The target was the PTS glucose transporter subunit IIA from Bacillales.

Target sequence: MFKNLFRRTPSDDAQPAKEVTIYAPIDGEMVPLEDVEDPVFAQRMVGDGLAIRPSSETVVAPVQGTVTQLFPTGHAVGITTAQGLELLIHIGIDTVELKGEGFTKLVEQGAKIEVGTPLIRLQLDKLAGTAKSLVTPVIVTNMQRVQELHKSSASHVEARKSWLLKVIPQEG

Starting minibinder sequence: MSEEIKKILERLFDLGSSIAYDLILVLVKQHPEDEELIRFAIEKMKGVKKDNATVREIRRLLKELE

Predicted starting complex, target first:
């Protein structure tokens, strides 16, 4: 039994796979990160990845791992993979300002997740009328752990079916 | 606290955008055992005037971790 029951440790398996595939967490149109309407993302200030303009209403886990941060308003979620990659899915731009309207959390912080596990439900029609932008970055935030990052060239993606990023982690 | 994480946090605080605070929360949560990081974040939050749910959560978390 873990001493920290509401916090899970990372997997202590010795040898994770060399390549980690990060799948699309939502259906939509691919957007290059540099085209996102906020410099924090567009200038890769916090990491690298791609973005998606959503066309479906369920954000699902793009990888196997653990939910390390579930934002109180449900507009973003942080994930740590077994290989120690740290991901952020940030739904829309400045969407914390919506105070949780249009977001429903489907998991709890600390949850173990697999590709396709539902994380957050969107009320897309409601959000489209109130959000500045629904473009949703999917970012690896700890790029110092990344040896190679390969980005999909697809124009449209489907949740859990389309790969978004392929990562070769740094070896120790 | 790594120098890379420290540089990232300094850039994020300089911007003061709501997205920057979302990412600060992610970083603090991912490294809660890093006492230097937590102390650095506490000092930087003293000057923050923005008020949203993420800023309030950062303050709550830092108080728990101090």

All structures and binding outcomes described here came from prediction, and none was measured.

Assuming the binder acquired Leu12→Ala, its complex with the target was predicted to be less stable. Leu12, in the binder's first helix, had rested against the target's Val46. With alanine there, the binder could not be placed on the target reliably, so no new contacts could be read. Alanine keeps only a methyl group of leucine's side chain and probably fell short of the valine. The starting design remained the reference.

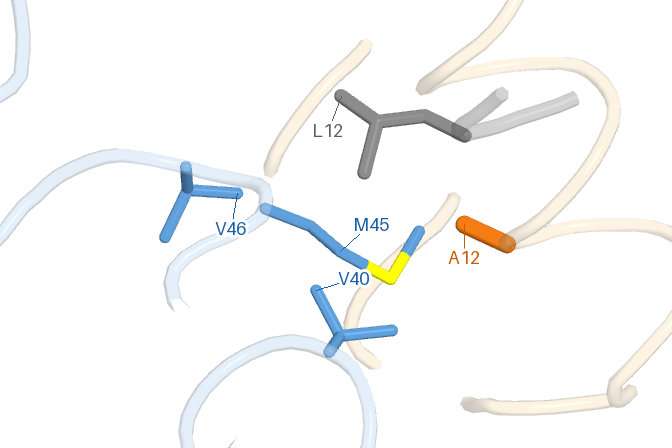
Binder Leu12→Ala beside target Val40, Met45 and Val46, with the old side chain in gray, the new one in orange and target residues in blue. These views use one predicted model apiece and draw its polar contacts as dashes; a bond that most other predictions lack is treated as absent in the text.

The replacement Arg11→Gln was predicted to be affinity-neutral. Arg11, also in the first helix, had lain against the target's Met45, and glutamine did the same. Both side chains have a flexible stretch of methylene groups before a polar tip, so the contact plausibly relied on that stretch more than on arginine's charge. The reference kept Arg11.

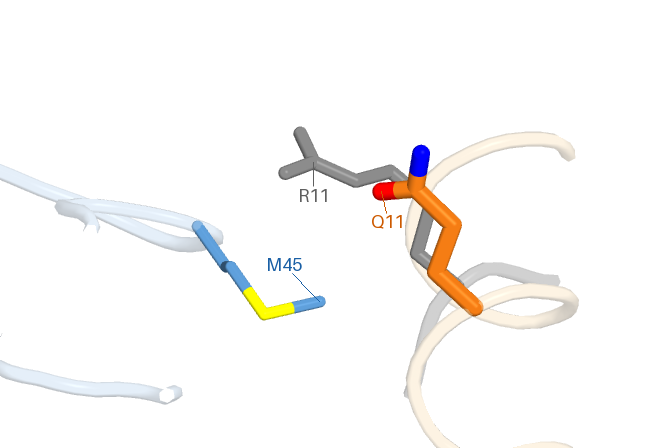
Binder Arg11→Gln with target Met45.

The design with Leu15→Trp came out as probably a far better binder. In the first helix, Leu15 had touched the target's Met45, whereas tryptophan lay against Pro39 and Val40 in a target helix. Elsewhere, binder Leu12 picked up Met45, Ser18 came against target Glu97, and Val26 reached target Thr141. A flat aromatic ring is a good partner for a proline ring and an adjoining valine, and covering that nonpolar patch may have seated the whole binder better. This design became the reference, with Trp15 carried forward.

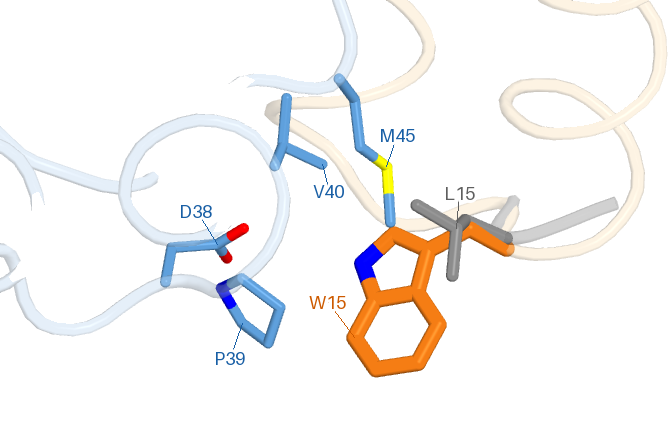
Binder Leu15→Trp with target Asp38, Pro39, Val40 and Met45.

With Leu25→Phe added to that reference, the complex was expected to be much less stable. Leu25, in the binder's second helix, had leaned on the target's Phe71, and the phenylalanine design gave no dependable binding arrangement. Two phenyl rings can pair well, but only with enough room and a suitable angle. The larger, more rigid side chain may have had neither. Leu25 was retained.

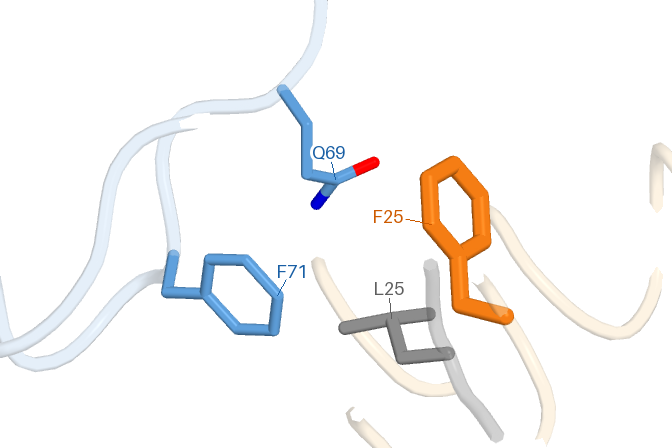
Binder Leu25→Phe with target Gln69 and Phe71.

For Thr54→Val, the computed effect was strongly affinity-reducing. Thr54, in the binder's fourth helix, had only grazed the target's Phe71, His75 and Val96, yet with valine the binder's position on the target became uncertain. Such faint contacts did not explain so large a loss. Valine has nearly the shape of threonine but lacks its hydroxyl, which might have mattered to the binder's own structure near the start of that helix. The reference kept Thr54.

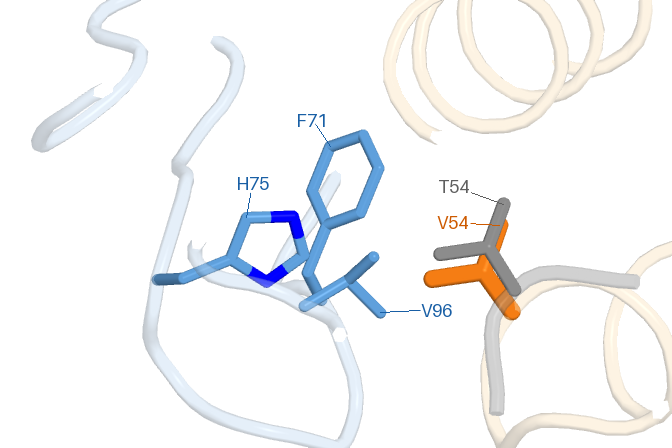
Binder Thr54→Val with target Phe71, His75 and Val96.

Glu66→Gln was probably a neutral change for binding. This was the binder's C-terminal residue, and neither glutamate nor glutamine made a lasting contact with the target. Removing a negative charge away from the interface apparently mattered little, and the replacement was not taken up.

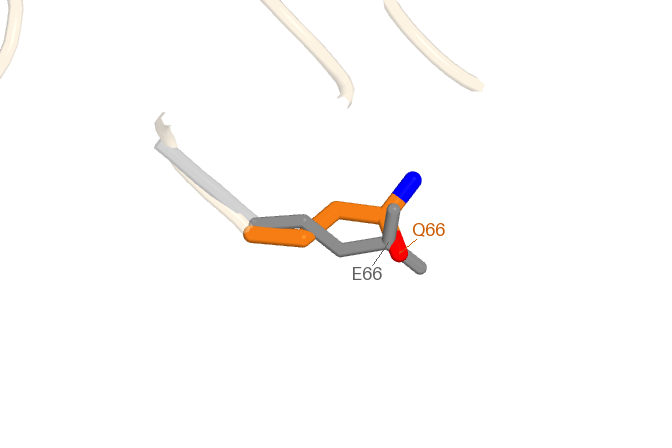
Binder Glu66→Gln, with no target residue near enough to be drawn.

Once the binder carried Asn52→Ile, the modelled complex was far less stable. From a binder loop, Asn52 had sat against the target's Val96 and formed a hydrogen bond with Glu97. The isoleucine design did not settle into a trustworthy pose. Isoleucine might suit a neighboring valine, but its side chain cannot donate a hydrogen bond to glutamate, and its branching restricts the backbone shapes open to a loop. Either could have contributed, and Asn52 stayed.

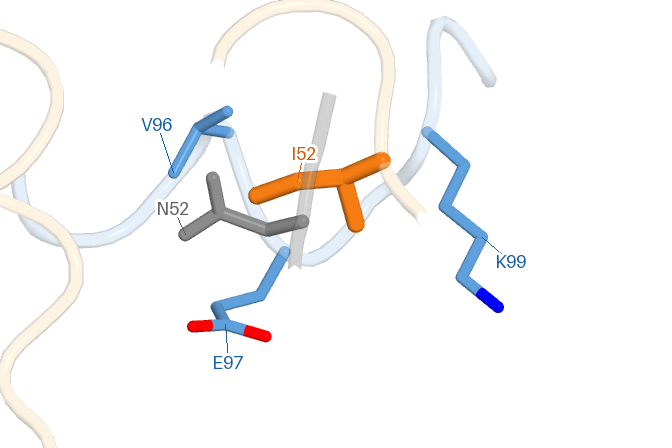
Binder Asn52→Ile with target Val96, Glu97 and Lys99.

The prediction for Leu23→Lys was a large reduction in affinity. Leu23, in the second helix, had nestled among the target's Val40, Phe41 and Val46, and no reliable complex emerged with lysine. Those target side chains are all nonpolar and offer nothing to an ammonium group. Burying the charge there would mean stripping away its water without compensation, a likely cause of the loss. The reference was unchanged.

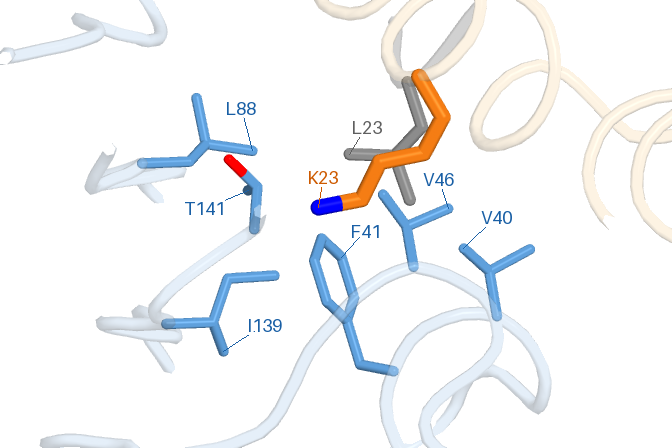
Binder Leu23→Lys, laid onto the earlier design's pose, with target Val40, Phe41, Val46, Leu88, Ile139 and Thr141.

Trp15→Tyr gave what was probably a much better binder. Tyrosine lay on the target's Pro39 and Val40 just as tryptophan had, and the differences appeared elsewhere. Binder Ile8 gained contact with target Val46, and Ile19 with target His90. Binder Ser18 no longer pressed against target Glu97, and Lys29 lost a hydrogen bond to target Gln109. The smaller ring may have covered the same patch while letting both helices sit more snugly, although the contacts only partly accounted for the size of the gain. The Tyr15 design became the reference.

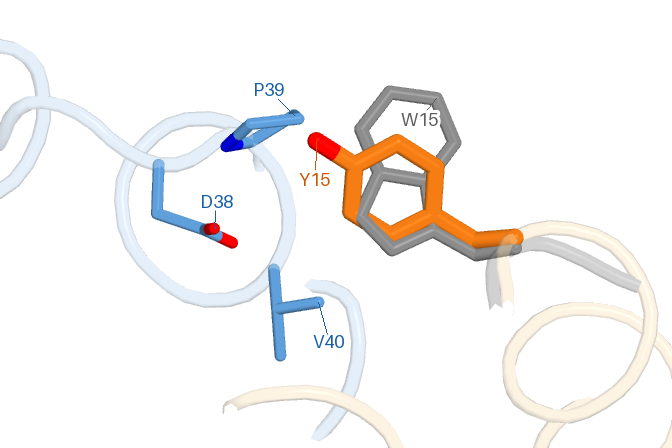
Binder Trp15→Tyr with target Asp38, Pro39 and Val40.

When Gln30→Arg was introduced into the new reference, the complex was predicted to be less stable. Gln30, toward the end of the second helix, had touched the target's Glu86 and hydrogen-bonded to Thr141. Arginine kept both interactions, packed against Thr141, and added a salt bridge to Glu86 and a hydrogen bond to the backbone of target Leu87. Binder Lys29 also regained its bond to target Gln109.

However, three packing contacts disappeared elsewhere: binder Ile8 with target Val46, Ile19 with His90, and Val26 with Thr141. Accommodating the longer side chain may have shifted the binder, trading close packing for polar bonds that had to compete with water. Gln30 was kept.

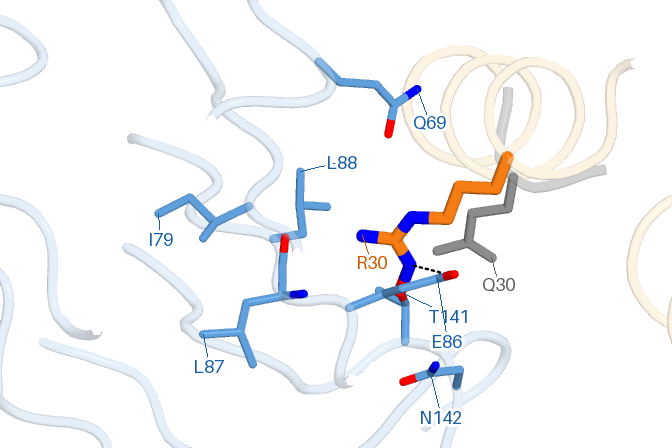
Binder Gln30→Arg with target Gln69, Ile79, Glu86, Leu87, Leu88, Thr141 and Asn142.

Asn52→Asp was computed to be strongly affinity-reducing. Aspartate still touched the target's Val96, but the hydrogen bond to Glu97 was gone, and binder Ile8 lost target Val46. The replacement preserved asparagine's shape while exchanging a hydrogen-bond donor for a negative charge near a glutamate. Since isoleucine had also fared badly, the simplest inference was that this loop position needed to donate a hydrogen bond to Glu97. The reference kept its asparagine.

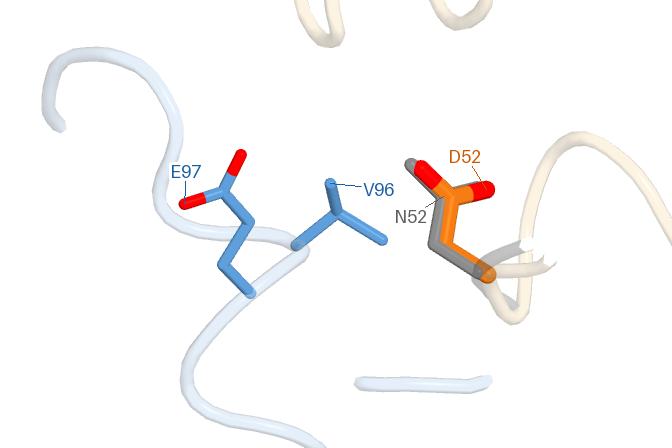
Binder Asn52→Asp with target Val96 and Glu97.

The Ser18→Trp design was expected to be a far worse binder. Ser18, early in the second helix, had sat against the target's Asp94 and hydrogen-bonded to Glu97. Tryptophan touched both acidic residues but did not make that bond. A small hydroxyl suits such a polar site, whereas a bulky ring probably shielded the carboxylates from water without satisfying them. Ser18 was retained.

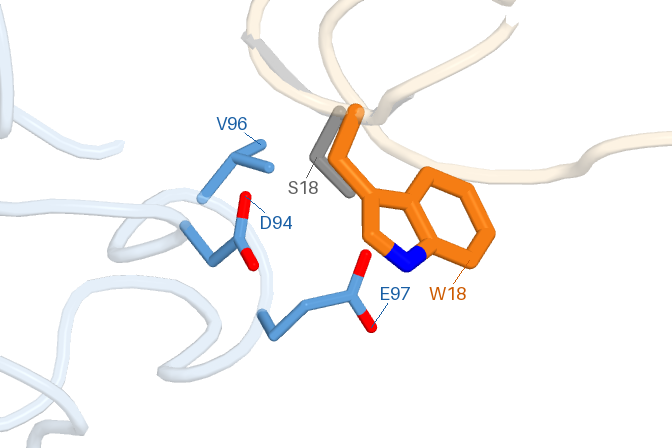
Binder Ser18→Trp with target Asp94, Val96 and Glu97.

Given Tyr15→Met, the binder was predicted to form a much less stable complex. Methionine left the target's Pro39 and Val40 for Met45, the same partner the original leucine had used. In the second helix, binder Val26 lost target Thr141 and Leu27 lost target Val46. Across the four residues tried at position 15, both aromatics reached Pro39 and Val40, and neither of the others did. Hydrophobicity alone therefore seemed insufficient, and Tyr15 stayed.

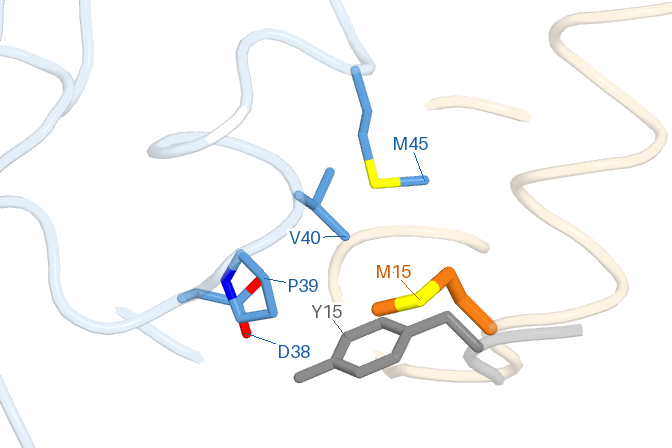
Binder Tyr15→Met with target Asp38, Pro39, Val40 and Met45.

For Leu12→Gln, the prediction was a sharp fall in affinity. In this reference, Leu12 had fitted against the target's Val40 and Val46, while glutamine merely brushed Val40 and Met45. Binder Ile8 also lost target Val46, Ser18 lost Asp94, and Val26 lost Thr141. Alanine had lacked the reach, and glutamine had the length but placed a polar amide by the valines. Together they suggested that the position needed both bulk and nonpolar character. The reference kept Leu12.

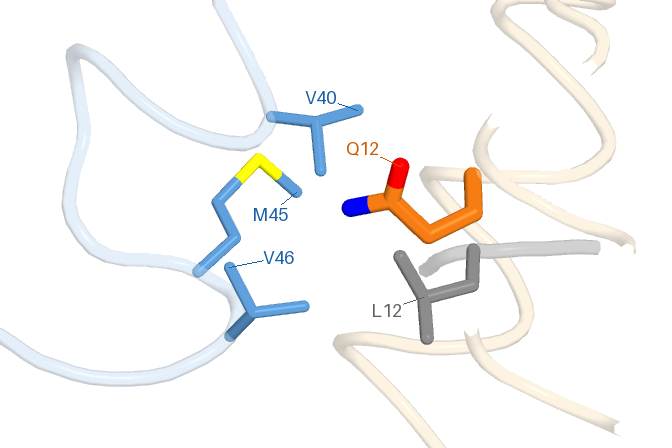
Binder Leu12→Gln with target Val40, Met45 and Val46.

Asp22→Glu yielded what was probably a much worse binder. Asp22, in the middle of the second helix, had lain against the target's Phe71, His75 and His90 and hydrogen-bonded to both histidines. Glutamate preserved all of this and also touched target Val96, while binder Thr54 gained a hydrogen bond to target Glu97. Against that, binder Ile8 lost target Val46, Ser18 lost Asp94, and Leu23 lost Leu88. With an extra methylene, the carboxylate may have been able to engage the histidines only by displacing the helix and loosening the surrounding fit. Asp22 was retained.

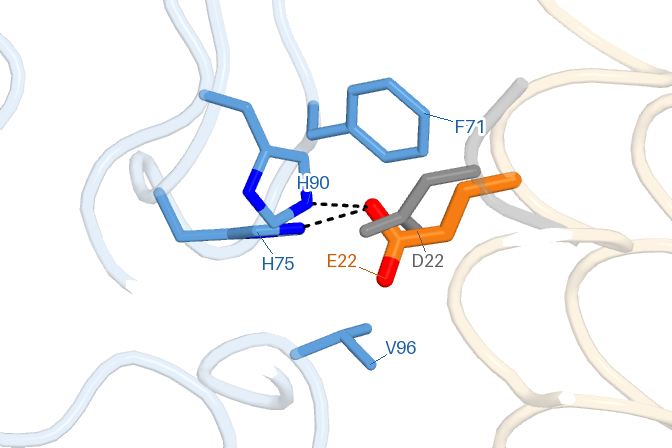
Binder Asp22→Glu with target Phe71, His75, His90 and Val96.

Assuming the binder took on Leu25→Ile, the complex was expected to be about as stable as before. Isoleucine met the target's Phe71 as leucine had. Set beside the phenylalanine result, this suggested that the site tolerated different branching in an aliphatic side chain of the same size more readily than a larger ring. With no clear gain, the reference kept Leu25.

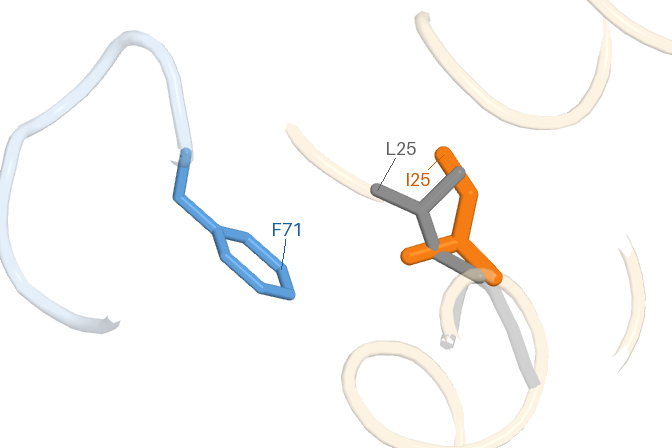
Binder Leu25→Ile with target Phe71.

The modelled effect of Arg11→Tyr was strongly affinity-reducing. Arg11 had rested on the target's Met45, and the tyrosine design could not be positioned with any certainty. Glutamine had been tolerated here in the starting design, so loss of charge was an unlikely explanation by itself. A rigid ring may have fitted poorly where slender, flexible side chains could adapt. Arg11 stayed.

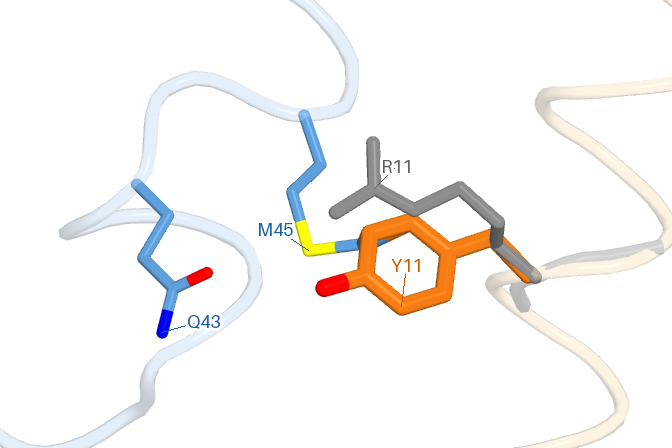
Binder Arg11→Tyr with target Gln43 and Met45.

The design with Ile8→Asn was probably a far worse binder. Ile8, in the first helix, had covered the target's Val46. Asparagine touched Met45 instead, and binder Arg11 gained a hydrogen bond to target Gln43. That bond apparently did not make up for the lost nonpolar contact, and asparagine's weaker tendency to form helices may have added to the cost. The reference kept Ile8.

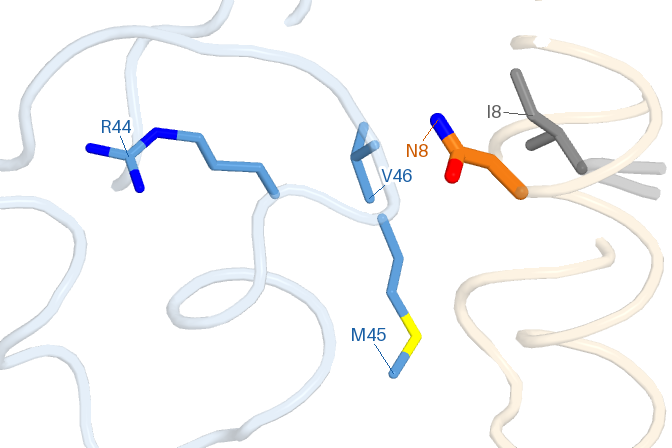
Binder Ile8→Asn with target Arg44, Met45 and Val46.

The best design overall was the Tyr15 reference, which differed from the start only by Leu15→Tyr, reached by way of tryptophan. It was predicted to bind far better than the starting design, and its interface was modelled with confidence.

Final sequence: MSEEIKKILERLFDYGSSIAYDLILVLVKQHPEDEELIRFAIEKMKGVKKDNATVREIRRLLKELE

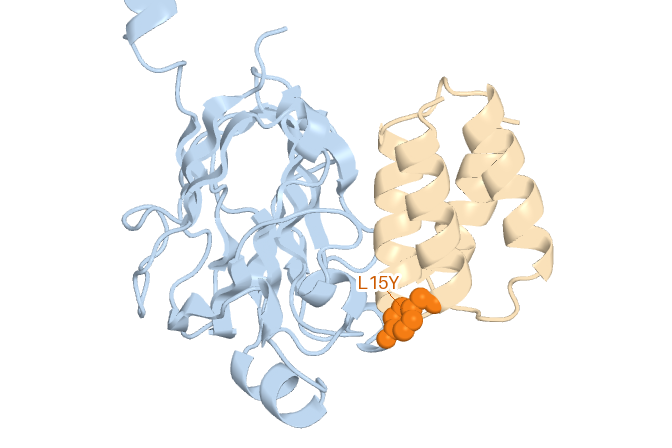
The whole final complex, with the target in pale blue, the binder in pale orange and Tyr15, the side chain that differs from the start, as orange spheres.

The predictions favored a binder that covered the target's nonpolar patch closely. That meant an aromatic at binder position 15 over target Pro39 and Val40, with tyrosine preferred to tryptophan, and substantial aliphatic side chains at 8, 12 and 23 against target Val40, Phe41 and Val46. Binder position 25 accepted leucine or isoleucine against target Phe71, and position 11 accepted a flexible arginine or glutamine against target Met45. Binder Ile19, Val26, Leu27, Lys29 and Glu57 also contacted the target but were never varied, so their preferences remained open.

At the polar sites, the predictions favored compact side chains: binder Asp22 for target His75 and His90, Ser18 and Asn52 as hydrogen-bond donors to target Glu97, and Gln30 for target Thr141. They also favored keeping binder Thr54 despite its slight contact. They disfavored polar, charged or undersized residues on the nonpolar patch, rings at binder positions 11, 18 and 25, an acid at 52, and longer side chains at 22 and 30, where added contacts came with lost packing elsewhere.